Biochemist: The target is an AAA family ATPase from Streptosporangiales: MISASIPRMCDLVVLVNGLPGSGKTTVARALGHALGWPVISKDAIKETLADVLERPQDLSPREWSSRLGMAAGESMWTLLAAAGRGAVLESPWLAPLRPVVLAGLRRAGVEAGPRVREVWCDVPPEVARRRYEQRVRHPIHLDGEVGDERWKEWAAGARPLGIGPVRRLPMTREIDIPGLAEFCAAPPGSPA

The starting minibinder is: MSDEEEDLELLLRIAKRKYGEEGVDMVRALIEAYENEDSELYNEKFSVYFRRFLYNLFFDDDD

The two are predicted to dock like this:
Amino acid sequence: MISASIPRMCDLVVLVNGLPGSGKTTVARALGHALGWPVISKDAIKETLADVLERPQDLSPREWSSRLGMAAGESMWTLLAAAGRGAVLESPWLAPLRPVVLAGLRRAGVEAGPRVREVWCDVPPEVARRRYEQRVRHPIHLDGEVGDERWKEWAAGARPLGIGPVRRLPMTREIDIPGLAEFCAAPPGSPA
Amino acid sequence: MSDEEEDLELLLRIAKRKYGEEGVDMVRALIEAYENEDSELYNEKFSVYFRRFLYNLFFDDDD
């Protein structure tokens, strides 16, 4: 009998989502602390990979950054599969990437819907854009002025995934972390 | 129009901007194949490729 020694499914998953520049990382860290759950951030993984790996000569800095971003994003699902009671995942998926998240949850063995909570960090797109363009981060992110067309595309997709119950969090007000934690930790099938 | 239909329409607009009508056809085919779990195209390697393609389509800067 090996069933008792191989508990691989995470009970609850919190997805902290929002436009680049919306403050997702700050919320995810506070929420993870309040819940006592690991915070799995795509950018933190990407930065670690960038620190330990060298860019191949045949890849441009942009191609390298994209490859590491992909590796970091896929690593999140592997880490989620290993988490126990719960985990907070943070990334700017936005609505058009719903299929990516569904596939990742499936790979991690997490039942979409009843075991997923989403925190949508709600901020006016022009505020998020200003913060994004002014932020100084690890060089791997290749931060800088984003083009108008690209930003319009991101803003057009700036909606929650809706894979499970959603809490829209107005980022222009003080954040009730205890209330948010209560929402995120509610048992599956409970009223949101 | 459902949220999923709005999201697809946005992705197709991006594909047309980046790759023209051929890109639109490719994105439609990939999404259809991904959503049909019983298709001959569906498998774990395809799932990883699809996730990478979709992420890069939406987030990569191609200017």

Structural biologist: Every structure and binding outcome here is predicted rather than measured.

Biochemist: The first step makes binder replacements L10→Y, R52→W and N56→Y. L10 rests on target E153 and A156, R52 on target M70, and N56 grazes target S66. What happens?

Structural biologist: Computed binding goes down sharply. No reliable pose emerges, so contacts cannot explain it, though the added rings may crowd the interface.

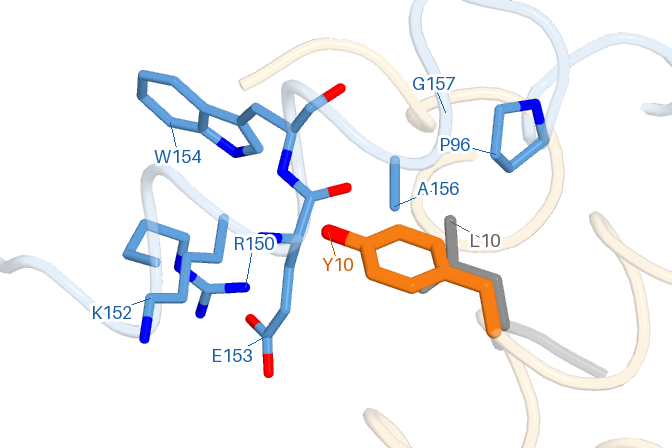
L10→Y overlaid on the earlier pose near target E153 and A156, with the old side chain gray, the new orange and target residues blue. Only one of the repeated predictions is pictured each time, with dashes for its possible hydrogen bonds; only those that persist from model to model count as bonds in the text.

Biochemist: From the start again, I14→M, S47→T and D60→Y? I14 touches target E153, S47 skims target A103, and D60 hydrogen-bonds to target S66 and R150.

Structural biologist: It ranks lower. M14 keeps its contact, T47 has no steady partner, and Y60 lies against target E63 and S66. Losing D60's hydrogen bonds may be the cost.

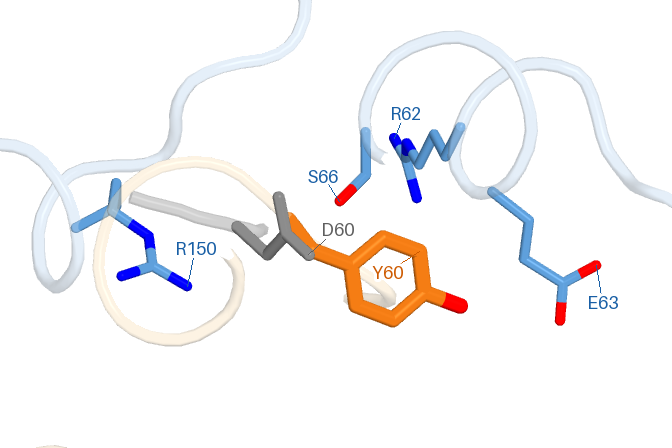
D60→Y beside target E63, S66 and R150.

Biochemist: What about Y34→L, R51→I and D62→E? Y34 brushes target P99 and A103. R51 salt-bridges target E74 and touches V100 and A103, while D62 pairs with target R150.

Structural biologist: Computed binding goes down. L34 meets target P99, I51 touches target M70 and E74, and E62 nears the like-charged target E63. Both salt bridges vanish, probably contributing.

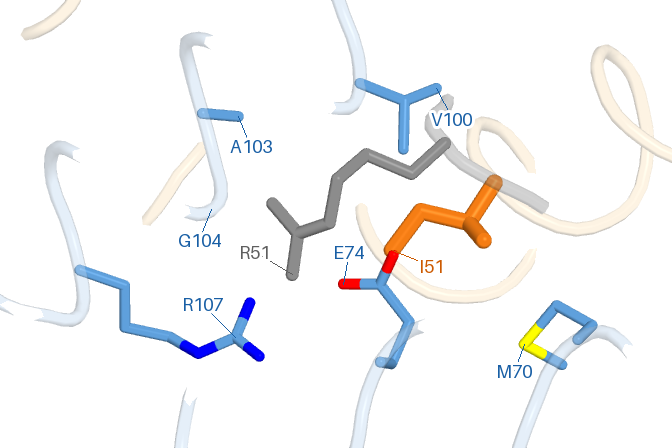
R51→I among target M70, E74, V100 and A103.

Biochemist: And I31→A, F50→Y and D61→P? I31 has no steady target contact, F50 sits on target P99, and D61 hardly reaches target R62 and R150.

Structural biologist: This ranks higher and becomes the current lead. A31 stays off the interface, Y50 keeps target P99, and P61 nestles against target R62 and E63. Proline may steady the binder's tail, but its effect isn't isolated.

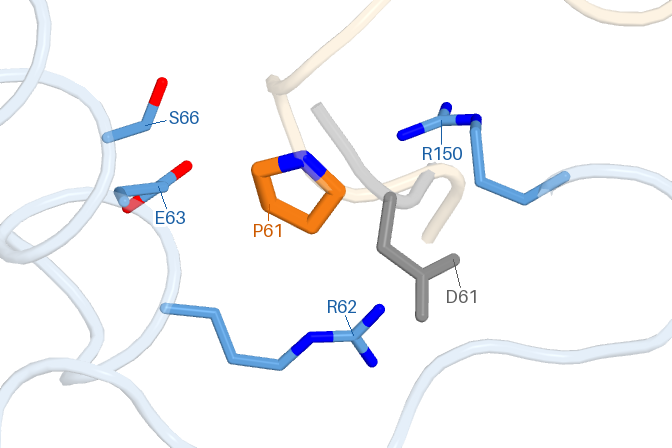
D61→P beside target R62 and E63.

Biochemist: On that lead, D3→E, D7→N and R51→N? D3 grazes target R159. D7 touches target A95 and P96 and salt-bridges R98 and R159. R51 still pairs with target E74.

Structural biologist: It ranks far lower. E3 pairs with target R159, and N7 hydrogen-bonds to that arginine and the target's A95 backbone. N51 retains only target V100, so I suspect arginine's reach and charge are missed.

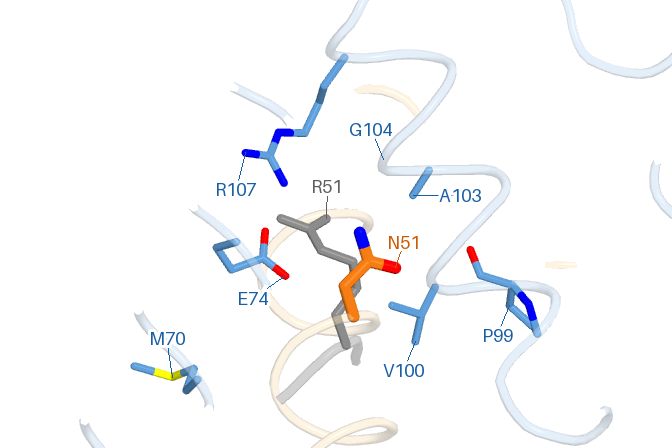
R51→N near target E74, V100 and A103.

Biochemist: Suppose D7→N comes with E6→R and I14→V? E6, like D7, salt-bridges target R159, and I14 touches target E153.

Structural biologist: Computed binding goes up, making this the current lead. N7 again hydrogen-bonds to target A95 and R159, V14 keeps target E153, and R6 lies against target R159 despite their like charges. Asparagine's amide can donate a bond to the backbone, which aspartate cannot. That may help, though the replacements share the result.

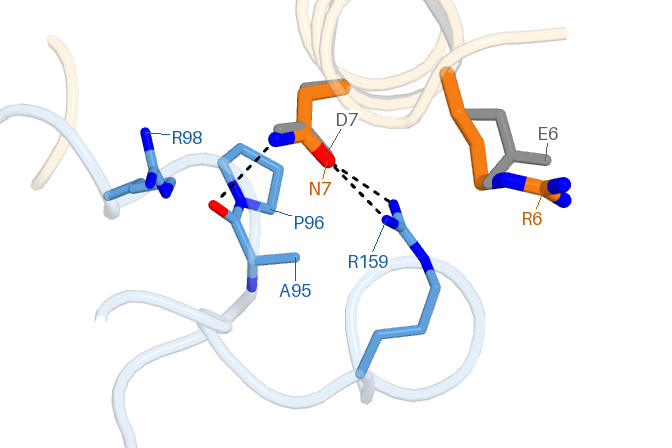
D7→N and E6→R by target A95, P96, R98 and R159.

Biochemist: Next, N7→D, R51→S and F59→Y? N7 has those hydrogen bonds, R51 its salt bridge, and F59 sits against target L94, L97 and W154.

Structural biologist: That ranks far below the lead. D7 trades its hydrogen bonds for a salt bridge to target R159, S51 keeps only target V100, and Y59 hydrogen-bonds to the target's P92 backbone. The lost interactions may matter, or a hydroxyl may suit this greasy patch poorly.

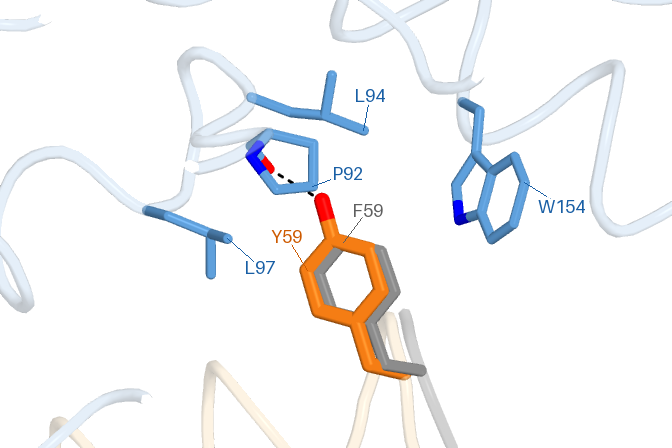
F59→Y among target P92, L94, L97 and W154.

Biochemist: How about D3→A, L57→A and F58→M? D3 now pairs with target R159, and L57 skims target R150. F58 rests on target L94 and P96, with backbone hydrogen bonds to R150 and W154.

Structural biologist: Computed binding goes down steeply. The binder shifts and A3 loses the salt bridge. M58 touches target L94, P96 and L97 without those backbone bonds, suggesting the ring helps seat the helix.

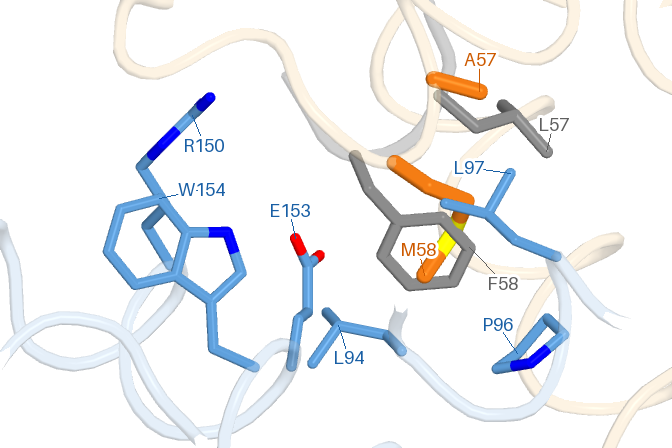
F58→M and L57→A near target L94, P96, R150 and W154.

Biochemist: Then D3→S, N7→Y and F59→R? D3 and N7 engage target R159, and F59 covers target L94, L97 and W154.

Structural biologist: The design ranks much lower, with no dependable pose to interpret. Plausibly tyrosine is too bulky there, and arginine brings charge into a hydrophobic patch.

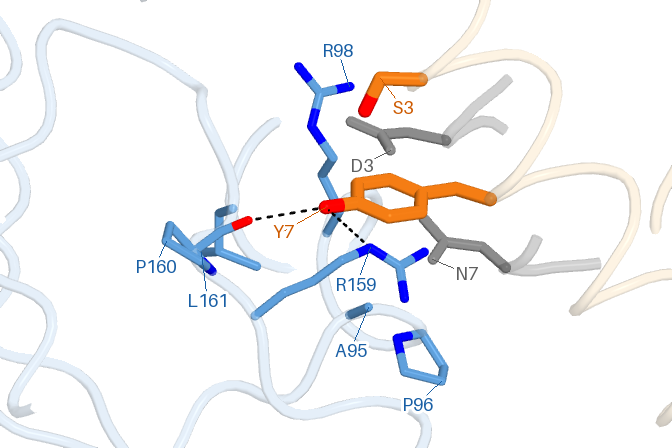
N7→Y and D3→S near target A95, P96 and R159.

Biochemist: What of D3→E, R52→E and D60→N? D3 pairs with target R159, R52 brushes target M70, and D60 has a backbone hydrogen bond with target R150.

Structural biologist: Down goes computed binding, by a lot. Yet E3 and N60 keep those interactions, N60 adds target R62, and E52 leans on target M70. Binder L54 leaves target P99, but the contacts don't really explain so large a drop.

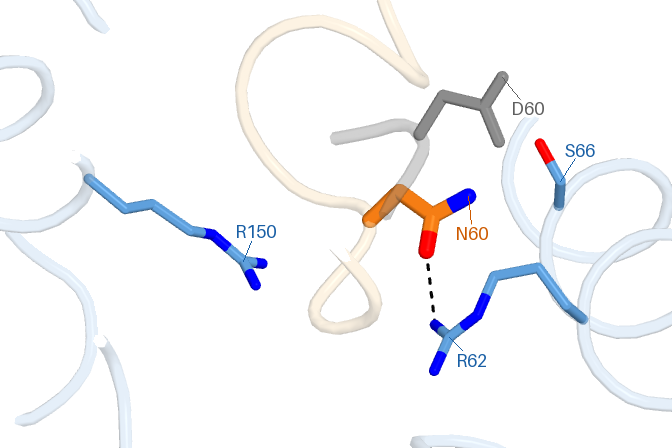
D60→N beside target R62, S66 and R150.

Biochemist: And Y34→F, L57→F and F58→I? Y34 touches target P99, L57 grazes target R150, and F58 lies on target L94 and P96.

Structural biologist: It ranks far lower, and the pose moves. F34 loses its contact, while F57 gains a backbone bond with target R150. I58 keeps target L94 and W154 but loses P96 and R150. A branched side chain may substitute poorly for the flat ring.

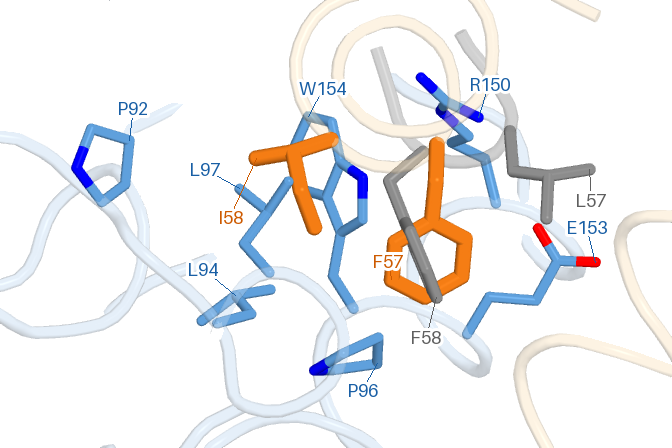
F58→I and L57→F near target L94, P96, R150 and W154.

Biochemist: What if N7→D and R51→S come with S47→I? N7 bonds to target A95 and R159, R51 pairs with target E74, and S47 skims target A103.

Structural biologist: Computed binding goes down. D7 and S51 behave as before, and I47 settles on target A103. The drop is smaller than with F59→Y, so that tyrosine may hurt, or this isoleucine may compensate.

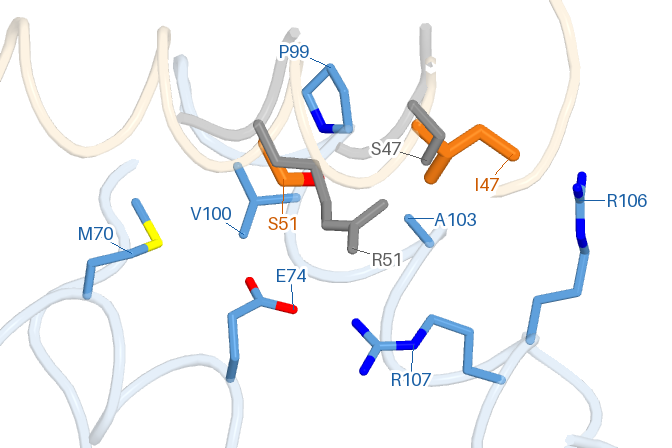
R51→S and S47→I near target E74, V100 and A103.

Biochemist: How do N7→Y, R52→E and D63→L fare? N7 sits against target A95 and P96, R52 grazes target M70, and D63 has no steady partner.

Structural biologist: They rank far lower, and the binder cannot be placed reliably. Both designs containing Y7 end this way, hinting at limited room.

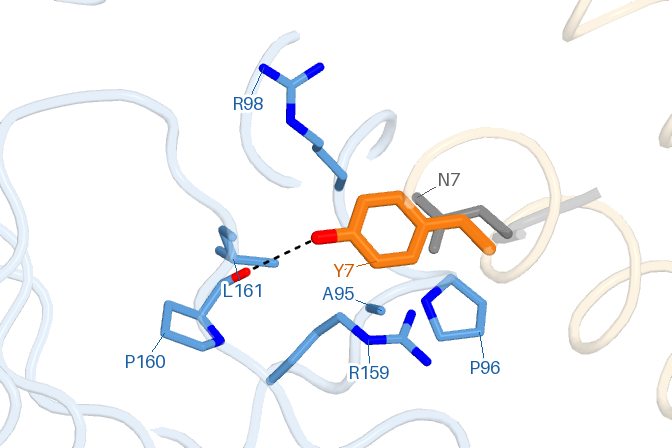
N7→Y beside target A95, P96 and R159.

Biochemist: Now V14→S, S47→V and L54→R? V14 touches target E153, S47 brushes target A103, and L54 rests on target P99 and V100.

Structural biologist: Computed binding goes down heavily. The binder repositions, S14 loses contact, and V47 only grazes the target. R54 lies by target M70 and the like-charged R67, perhaps because the leucine's nonpolar site cannot accommodate a charge.

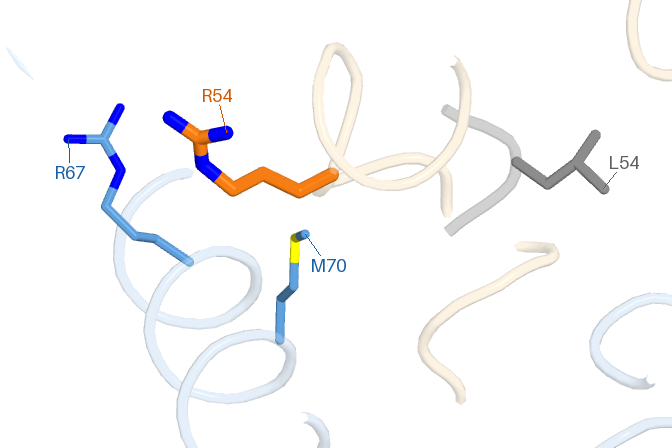
L54→R near target R67 and M70, with the old binder overlaid on the new pose.

Biochemist: And D3→E, L10→N and F58→K? D3 pairs with target R159, L10 touches target P96 and A156, and F58 covers target L94 and P96.

Structural biologist: This ranks far lower, without a trustworthy pose. My inference is that polar replacements strip away hydrophobic packing around target P96.

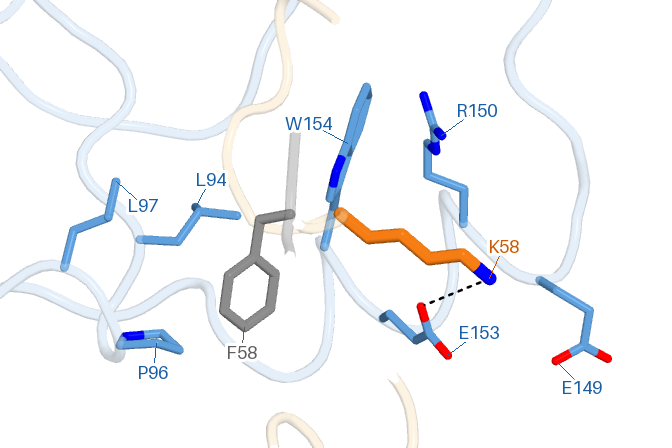
F58→K among target L94, P96, R150 and W154.

Biochemist: Which design comes out best?

Structural biologist: The lead carrying E6→R, D7→N, I14→V, I31→A, F50→Y and D61→P. It ranks far above the start, with a confidently predicted interface: MSDEERNLELLLRVAKRKYGEEGVDMVRALAEAYENEDSELYNEKFSVYYRRFLYNLFFDPDD

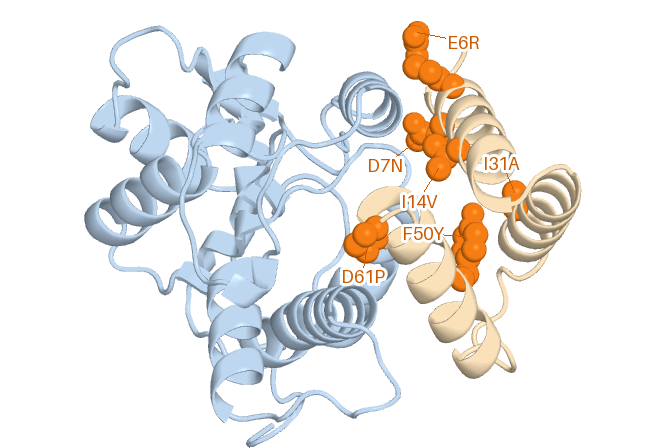
The final complex, with the target pale blue, the binder pale orange and side chains changed from the start as orange spheres.

Biochemist: So what does this target want from a binder?

Structural biologist: Replacements come in groups, so single-position preferences are inferences. The predictions favor a hydrophobic center: binder L10 and L11 on target P96, L54 on target P99 and V100, and phenylalanines at 58 and 59 over the target's L94, P96, L97 and W154.

Around it, they favor a long, positive side chain at binder position 51 for target E74, a compact amide at 7 for target A95 and R159, and proline at 61 against target R62, flanked by aspartates engaging target R150. They disfavor shortening binder R51, tyrosine at 7, removing the ring at 58, and putting polar or charged side chains into the hydrophobic center.